# Interface mutations in a minibinder against a sunflower pseudobarrel protein

The starting design is a 90-residue minibinder with both helical and β-strand structure, and the model cannot place it on its target with any confidence. That target is a DNA-binding pseudobarrel domain-containing protein from Helianthus annuus, and the sequence used may be a single domain of it.

Target sequence: MNKADEVILSIPSDVACKLWGVDKAPTNVMIHTDDGQIFNVWLTESKGNFFFFQGWSDATQHLRPSKGCLAVFNPLDCITFKVTYFLDGVSGSSFWTYLLRTSSHFYVIPEVIMPKTFNTSIDVISTIMIENKTFHIMIEMADGKFGFTVGIDVIVRLLQLEPGCFLIFTKYFGNYFNLKFFGKNDVEKNFFDVDVDVPSVAPIDALHEIYEEPHGPVHWFSRMAGTDFMLPDRVSEMAKLDLGLEI

Starting design: SIFEEFLEEFGKYDKDDYEPKVFSLNGEVSEDSKELIDLLNSMSIDEILDFIENNPEIKVFMYFTDKDGTLYLFFERRGKTFLLRLRKKR

The predicted pose of the binder on its target:
């Protein structure tokens, strides 16, 4: 029995439902890479699930996946996807982190994104944009690295994030960041996807003021390299700083 | 500081156009937290901001603005988290 080494990628059911729902899914889609390449990829269905199939191997060869790579897919429309490829937790001005605990107080910013040579002030105020909301929180230096401190844990609680979620920050000019967050199913969540039966940490009235109408893209991510997904050193170090338990 | 930046931002607006409300962002509300909330919710905006500014136990750690002009100020006291909402009147 010669089974070809077939390269396929599962599309999360939540994404497929939002894109195609009760409509007929397309036979193929277009995948755009960050460097402007376009790949035509056929979809296949098995037991109600959808997969990238024929043509996907060409895209993966172009991406050159390695250990610890992450790919983030952004549906531009129902037949077109943009893929952003992360190497060692970084892609351009974007970085991801893995949420180890909901009470984390220090989220390290990669030095390639915010070098310590930016030291004009110990207390740097950042602007974090989540959809159409703007948060202003402190960036501090600890152990020679910049990071988000107090405030992220409140945002994590407001968004009901649990350990196992991914956060993706994108830095813009100055200290402006965009934040995207992903559930345990690897699909992007937004304020409207947060369960209205919020934990008793906040009054219902306050939470209703923060929630917005359902809107926004349905991103998802996939681990591109093997079964040995290893945390970047930055994320592993954050866990040690946060827990203090490894002393 | 975050609080100084918030005061500068809010200073651009007429306080008479805003109404305050203070909430606890904690699960179970302690007696201390309930007393603080009740006290602050009996005050004017100026009185609330003065209380926060002059109370060394209070640490302002975040603020955000919403598209409708509503401002949110987050502060901590004795390990508990609170929210001041400044909602623009219609």
């Amino acid at each position: 029995m010669n089974k070809a080494d077939e390269v396929i990628l599962s599309i999360p059911s939540d994404v497929a439902c939002k894109l195609w729902g009760v409509d007929k899914a397309p036979t193929n889609v277009m995948i755009h890479t960050d460097d402007g390449q376009i790949f035509n990829v056929w979809l296949t269905e098995s037991k109600g699930n959808f997969f990238f199939f024929q043509g996907w191997s060409d895209a993966t060869q172009h991406l050159r996946p390695s250990k610890g790579c992450l790919a983030v897919f952004n549906p531009l429309d129902c037949i077109t996807f943009k893929v952003t490829y992360f190497l060692d937790g970084v892609s351009g001005s974007s970085f991801w982190t893995y949420l180890l605990r909901t009470s984390s107080h220090f989220y390290v910013i990669p030095e390639v994104i915010m070098p310590k040579t930016f030291n004009t002030s110990i207390d740097v105020i950042s602007t974090i944009m989540i959809e159409n909301k703007t948060f202003h929180i402190m960036i501090e230096m600890a152990d020679g690295k910049f990071g988000f401190t107090v405030g992220i844990d409140v945002i994590v609680r407001l968004l009901q994030l649990e350990p196992g979620c991914f956060l993706i920050f994108t830095k813009y000019f100055g200290n402006y960041f965009n934040l995207k967050f992903f559930g345990k199913n690897d699909v992007e969540k937004n304020f409207f996807d947060v369960d209205v039966d919020v934990p008793s940490v906040a009054p219902i009235d306050a939470l209703h003021e923060i929630y917005e109408e359902p809107h926004g893209p349905v991103h998802w991510f996939s681990r591109m390299a093997g079964t040995d997904f290893m945390l970047p050193d930055r994320v592993s170090e954050m866990a040690k700083l946060d827990l203090g338990l490894e002393i | 500081s975050i609080f100084e930046e918030f005061l500068e931002e809010f200073g651009k607006y007429d306080k008479d156009d805003y109404e305050p409300k203070v909430f606890s962002l904690n699960g179970e509300v302690s007696e201390d937290s309930k007393e603080l909330i009740d006290l602050l919710n009996s005050m004017s905006i100026d009185e609330i901001l003065d209380f926060i500014e002059n109370n060394p136990e209070i640490k302002v750690f975040m603020y955000f603005t919403d598209k409708d002009g509503t401002l949110y100020l987050f502060f901590e006291r004795r390990g508990k988290t609170f929210l001041l909402r400044l909602r623009k009147k219609r």

All structures and effects described here are predictions from a structural model, plausible but not verified by experiment. Each candidate is made from the incumbent, meaning the best design so far, and is compared with it.

## The binder's strands

T70N, in the binder's third strand, produces looser predicted binding than the starting design. Asparagine keeps the position polar but lacks the β-branching that generally suits threonine to a strand. Neither version has a reliable pose, so no contact explains the decline, and the mutation is dropped.

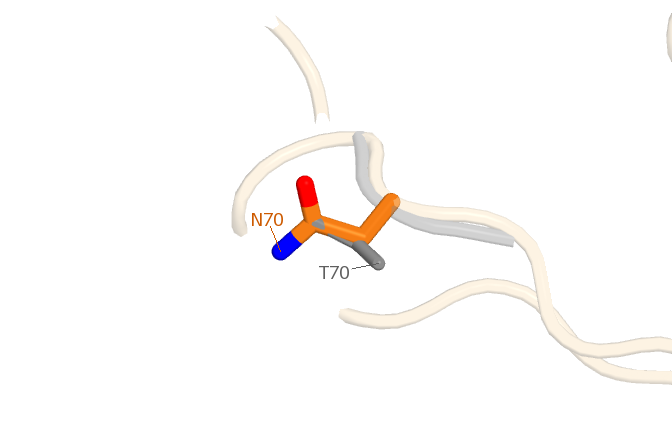
T70N, with the old binder laid onto the new pose, the old side chain gray and the new one orange; target residues, blue in close-ups, are too distant to be drawn. Only one of the repeated predictions is pictured each time, with dashes for its possible hydrogen bonds; a bond that most other predictions lack is treated as absent in the text.

Assuming the binder acquires M62L in its second strand, the complex is expected to be less stable. A flexible, unbranched hydrophobic side chain gives way to a shorter, forked one. The binder's placement remains uncertain, which leaves the cause open, and the starting design stays the incumbent.

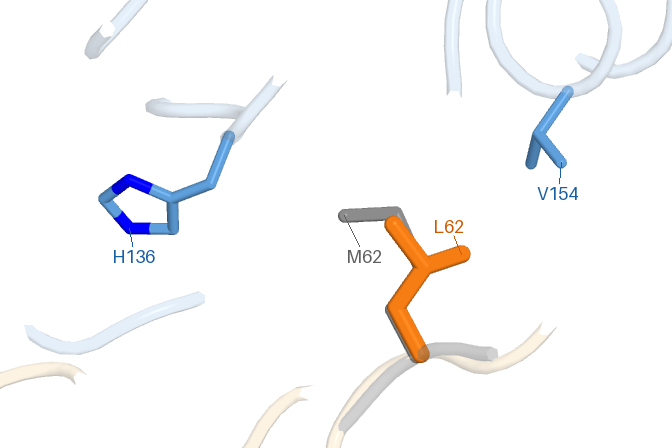
M62L, with the old binder laid onto the new pose, beside target His136 and Val154.

The S24D variant shows far better predicted binding. The binder now adopts a defined pose, although its new Asp24, in the first strand, makes no persistent contact with the target. The benefit is presumably indirect, perhaps through the effect of a negative charge on local conformation or overall electrostatics. S24D is carried forward in the new incumbent.

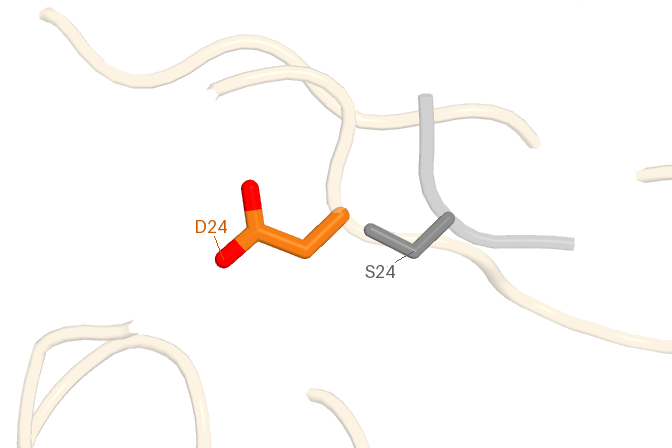
S24D, with no target residue near enough to be drawn.

Under the Y72W variant, interaction with the target is predicted to be strongly disfavoured. Binder Tyr72, in the third strand, has no lasting target contact to lose, yet with tryptophan the pose becomes unreliable. The larger ring may be hard to accommodate, but the contacts do not establish this. Tyr72 is retained.

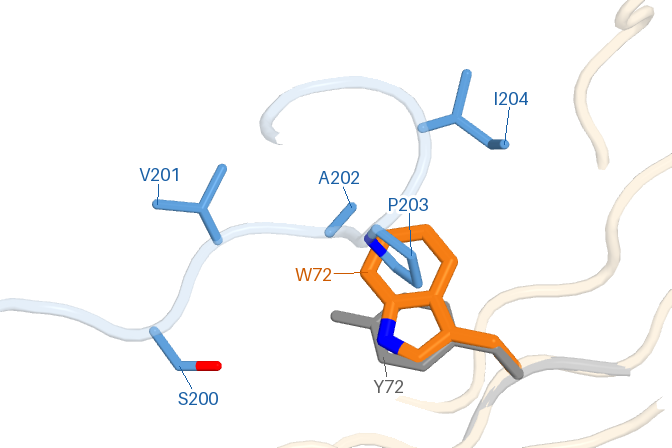
Y72W, laid onto the earlier design's pose, with the target segment from Ser200 to Ile204.

## Contacts around the target's His136 strand

M62L is evaluated again, now alongside Asp24, and the result is a far looser predicted binder than the incumbent. Binder Met62 lies against Phe135 and Ile137 in a target strand and against Gly151, Val154 and Ile155 in a target helix. With leucine, the model finds no dependable placement. Since both residues are hydrophobic, the likely difference is shape: methionine can extend and bend between strand and helix in a way that leucine cannot. The mutation is again discarded.

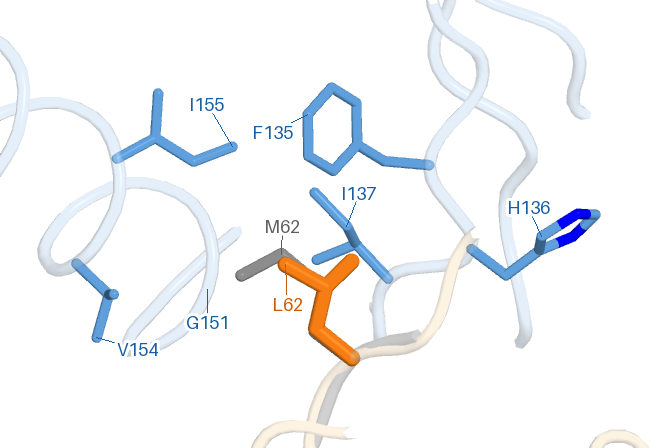
M62L, laid onto the earlier design's pose, among target Phe135, His136, Ile137, Gly151, Val154 and Ile155.

For Y63L, the consequence is that modelled binding worsens sharply. Binder Tyr63, in the second strand, pairs with target His136 through a backbone hydrogen bond and also rests against that residue. The candidate sits in a different pose, with Leu63 against target Asp228. An aliphatic side chain may be a poor substitute for a flat ring beside the histidine, and the incumbent stands.

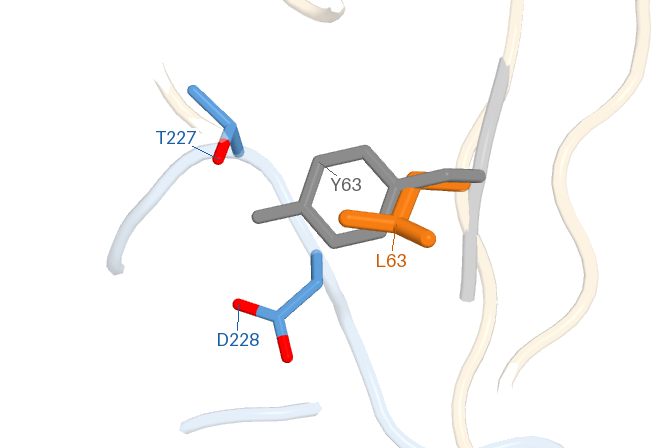
Y63L, with the old binder laid onto the new pose, beside target Thr227 and Asp228.

Compared with the incumbent, Y63S produces much looser computed binding. Serine could in principle make the same backbone hydrogen bond to target His136, but the candidate has no well-defined pose. A small hydroxyl-bearing residue apparently cannot replace tyrosine, which suggests that packing by the ring supports the strand pairing. Tyr63 is kept.

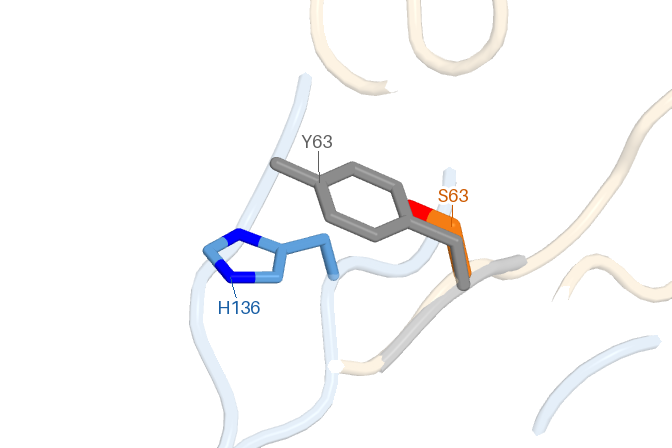
Y63S, laid onto the earlier design's pose, with target His136.

If the binder acquires I2P, the complex is predicted to be far less stable. Ile2, in the binder's first helix, touches target Ile125, His136, Ile137 and Met138, a largely hydrophobic strand surface. With proline the binder can no longer be placed reliably. Proline has less reach and constrains the backbone, and either property could spoil this contact. The mutation is not adopted.

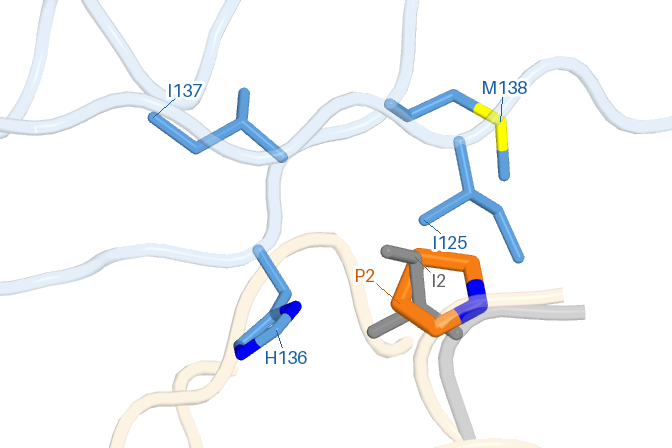
I2P, laid onto the earlier design's pose, with target Ile125, His136, Ile137 and Met138.

## The binder's sheet against the target's helix and strand

The F61L variant shows better binding in the model. Phe61, in the binder's second strand, contacts Val150, Gly151 and Val154 of the target helix, whereas Leu61 keeps the valines and gives up the glycine. The pose shifts, so that binder Leu25 gains a backbone hydrogen bond to target Arg157 and a contact with target Ala202, while binder Lys59 meets target Val150. The smaller hydrophobic residue may let the sheet settle more comfortably against the helix. The incumbent becomes S24D/F61L.

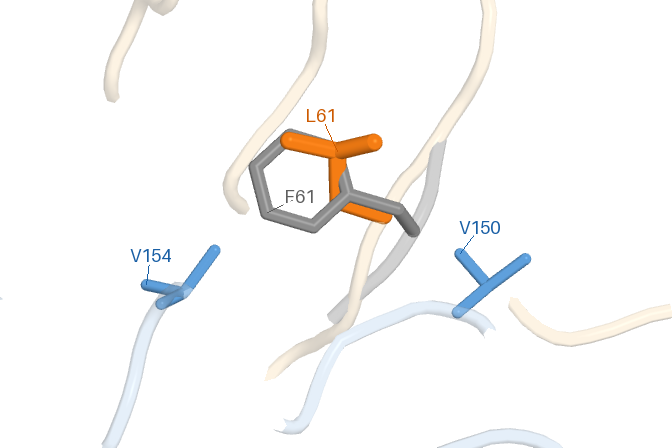
F61L, with the old binder laid onto the new pose, beside target Val150 and Val154.

With F64N, interaction with the target is expected to be heavily disfavoured. Binder Phe64, further along the second strand, nestles against target Lys133, Phe135 and Ile210, and the asparagine candidate has no trustworthy pose. Those neighbours offer an aromatic ring and aliphatic carbon, a surface that a short polar amide probably covers poorly. Phe64 stays.

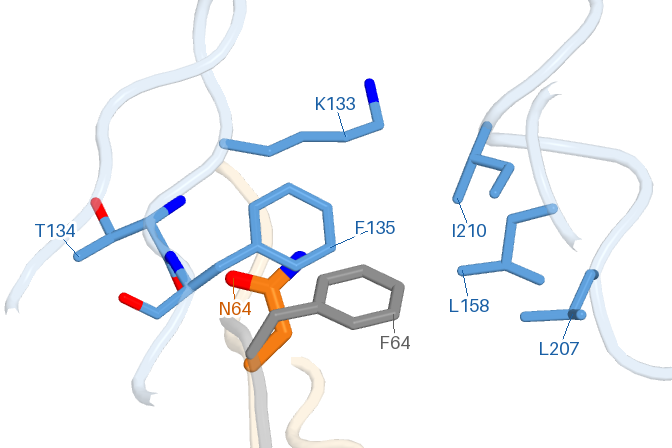
F64N, laid onto the earlier design's pose, with target residues including Lys133, Phe135, Leu158 and Ile210.

The next candidate carries T65P and is computed to be a far looser binder than the incumbent. Binder Thr65 is hydrogen-bonded to target Thr134, backbone to backbone, and after the mutation the placement becomes uncertain. Proline lacks an amide hydrogen and fits poorly within a regular strand, so it plausibly disrupts the pairing, although loss of the threonine side chain may also matter. The candidate is set aside.

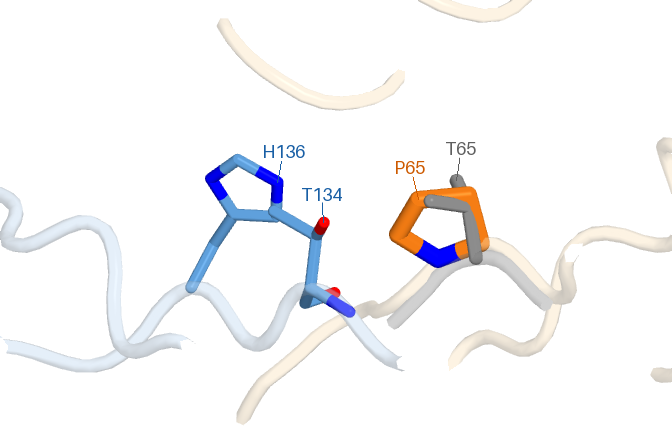
T65P, laid onto the earlier design's pose, with target Thr134 and His136.

In the case of Y63A, predicted binding worsens greatly. In the incumbent, binder Tyr63 still makes both its backbone bond and its packing contact with target His136, while the alanine candidate does not dock convincingly. As with leucine and serine, the result points to a need for the aromatic side chain, and the incumbent is unchanged.

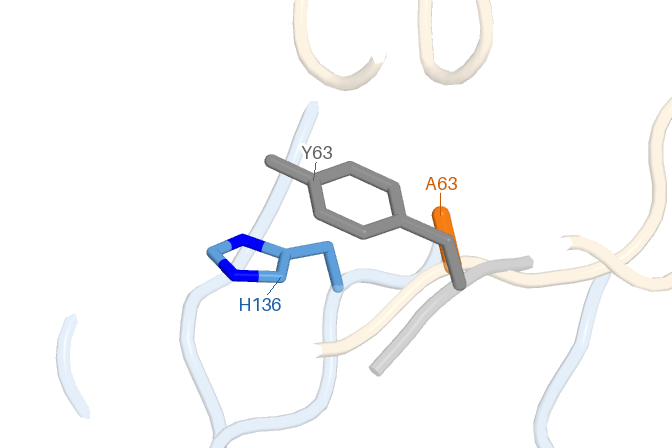
Y63A, laid onto the earlier design's pose, with target His136.

L83E, in the binder's fourth strand, produces looser modelled binding than the incumbent. Leu83 lies against target Leu207, but Glu83 finds no consistent partner. The pose also shifts, separating binder Phe23, Leu25 and Lys59 from target Ala206, Ala202 and Val150, respectively. A carboxylate is ill matched to a leucine surface, and losing that contact may loosen the others. Leu83 is retained.

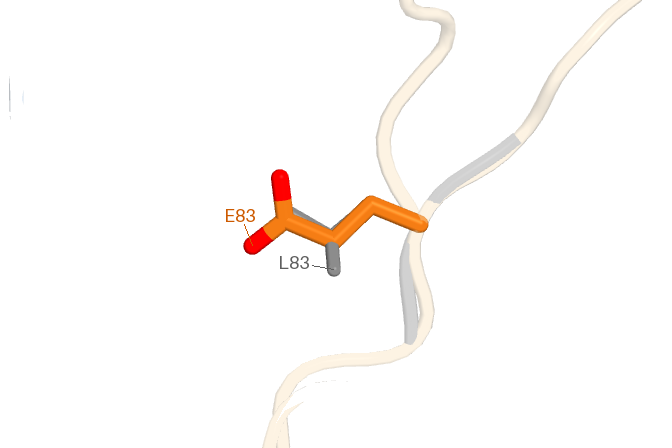
L83E, with the old binder laid onto the new pose and no target residue close enough to be drawn.

Should the binder acquire T65N, the complex is expected to be much less stable. Unlike proline, asparagine has the backbone groups needed to pair with target Thr134, yet it too leaves the pose unresolved. An intact backbone amide therefore seems insufficient. Both results at this position fit the idea that β-branched threonine helps hold the strand in a shape ready to pair, and Thr65 is kept.

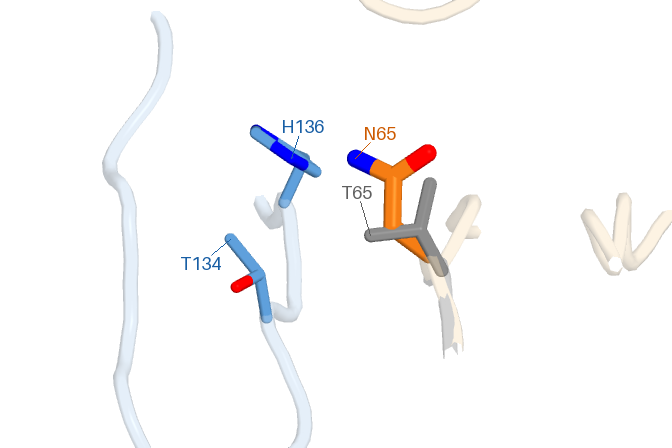
T65N, laid onto the earlier design's pose, with target Thr134 and His136.

The M62S variant shows far poorer predicted binding. Binder Met62 spans target Phe135, Ile137, Gly151, Val154 and Ile155, whereas the serine candidate has no secure placement. A short polar side chain would probably leave this hydrophobic recess unfilled. Together with the leucine results, this suggests that the site selects for length and flexibility as well as nonpolar character. Met62 remains.

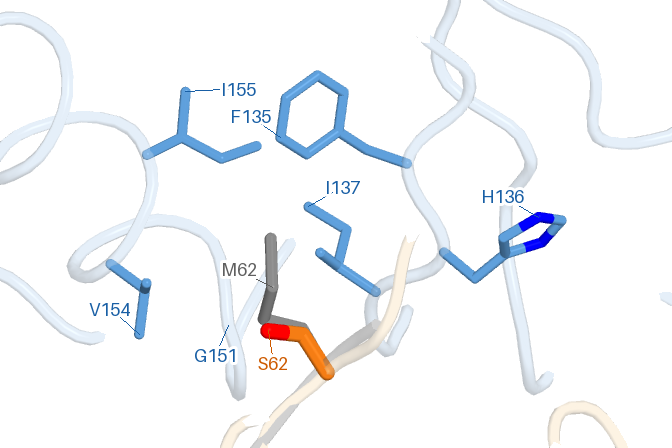
M62S, laid onto the earlier design's pose, among target Phe135, His136, Ile137, Gly151, Val154 and Ile155.

## The sheet face and its flanking loops

Under the F74A variant, interaction with the target is predicted to be favoured. Phe74, in the binder's third strand, contacts target Val154 and Leu158, and Ala74 reaches only Val154. As the pose shifts, binder Leu25 and Phe64 take over the contact with Leu158, and binder Lys67 forms a backbone hydrogen bond with the backbone of target Asn132. In exchange, binder Ile2 leaves target Met138, and Leu25 loses its bond to target Arg157 and its contact with target Ala202. Removing the ring may give the sheet room to extend its pairing with the target. The incumbent becomes S24D/F61L/F74A.

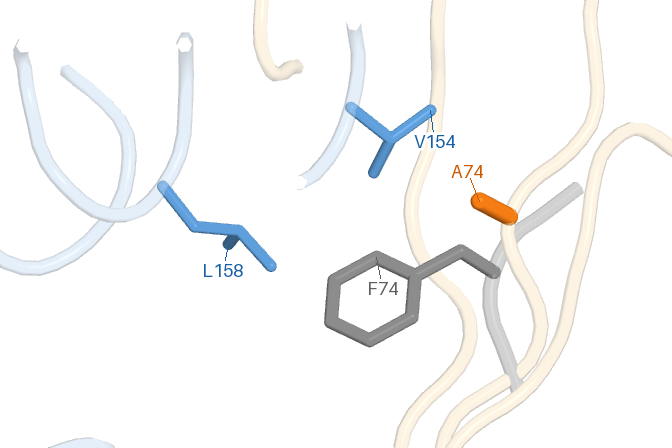
F74A, with target Val154 and Leu158.

When G27K is evaluated, the resulting design is predicted to bind about as tightly as the incumbent. The position lies in a binder loop, and neither glycine nor lysine engages the target persistently. The added length and charge are presumably accommodated by solvent. With no clear advantage, the mutation is not carried forward.

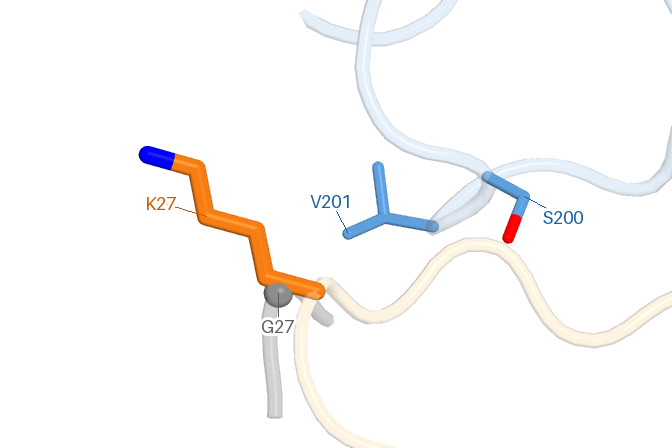
G27K, with target Ser200 and Val201.

Y63A is examined again, now in the Ala74 background, and computed binding worsens by a wide margin. Here binder Ala63 preserves the backbone hydrogen bond with target His136 but loses the packing against it. Elsewhere, binder Met62 no longer touches target Gly151, binder Asp66 stops packing against target Lys133, and the backbone bond between binder Lys67 and target Asn132 disappears, although binder Ile2 regains target Met138. Because the backbone bond at position 63 survives, the tyrosine side chain appears important in its own right, perhaps by seating the rest of the strand. The mutation is rejected.

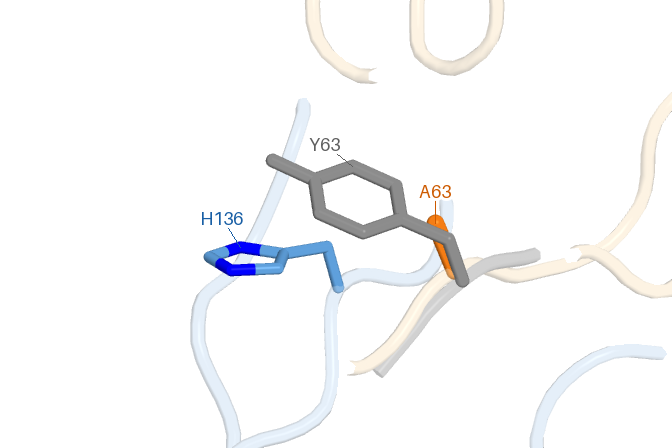
Y63A, with target His136.

## The interface as a whole

The best design overall is S24D/F61L/F74A. It is predicted to bind far better than the starting design, and its interface is modelled with confidence.

Final design: SIFEEFLEEFGKYDKDDYEPKVFDLNGEVSEDSKELIDLLNSMSIDEILDFIENNPEIKVLMYFTDKDGTLYLAFERRGKTFLLRLRKKR

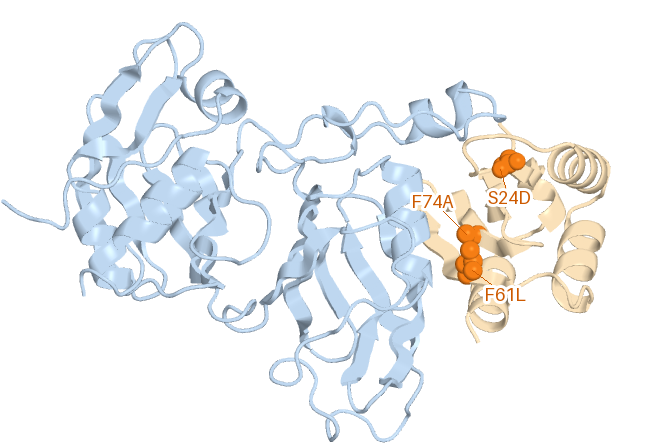
The whole final complex, with the target pale blue, the binder pale orange and the side chains changed by S24D/F61L/F74A as orange spheres.

The predictions favour a binder that lays a strand alongside the target's Asn132 to His136 segment. Binder Tyr63, Thr65 and Lys67 pair through their backbones with target His136, Thr134 and Asn132, respectively. Side chains matter even here: aromatic tyrosine is preferred at position 63 and strand-forming threonine at position 65. A salt bridge from binder Asp66 to target Lys133 and a hydrogen bond from binder Thr81 to target Arg157 add polar contacts, though no candidate tests either.

Beside this pairing, the predictions favour hydrophobic side chains of the proper size. In the binder, that means a long, flexible methionine at 62 between the target's strand and helix, a phenylalanine at 64 against target Lys133, Phe135 and Leu158, and an isoleucine at 2 against target Ile125 and Ile137. Facing the target helix around Val154, less bulk is preferred, with leucine at 61 and alanine at 74 each outperforming phenylalanine. Aspartate is strongly favoured over serine at binder position 24, for reasons the contacts do not reveal.

The binder changes to avoid, according to the model, are proline at 2 or 65, asparagine at 64 or 65, a forked or small polar residue at 62, loss of the ring at 63, tryptophan at 72 and glutamate at 83.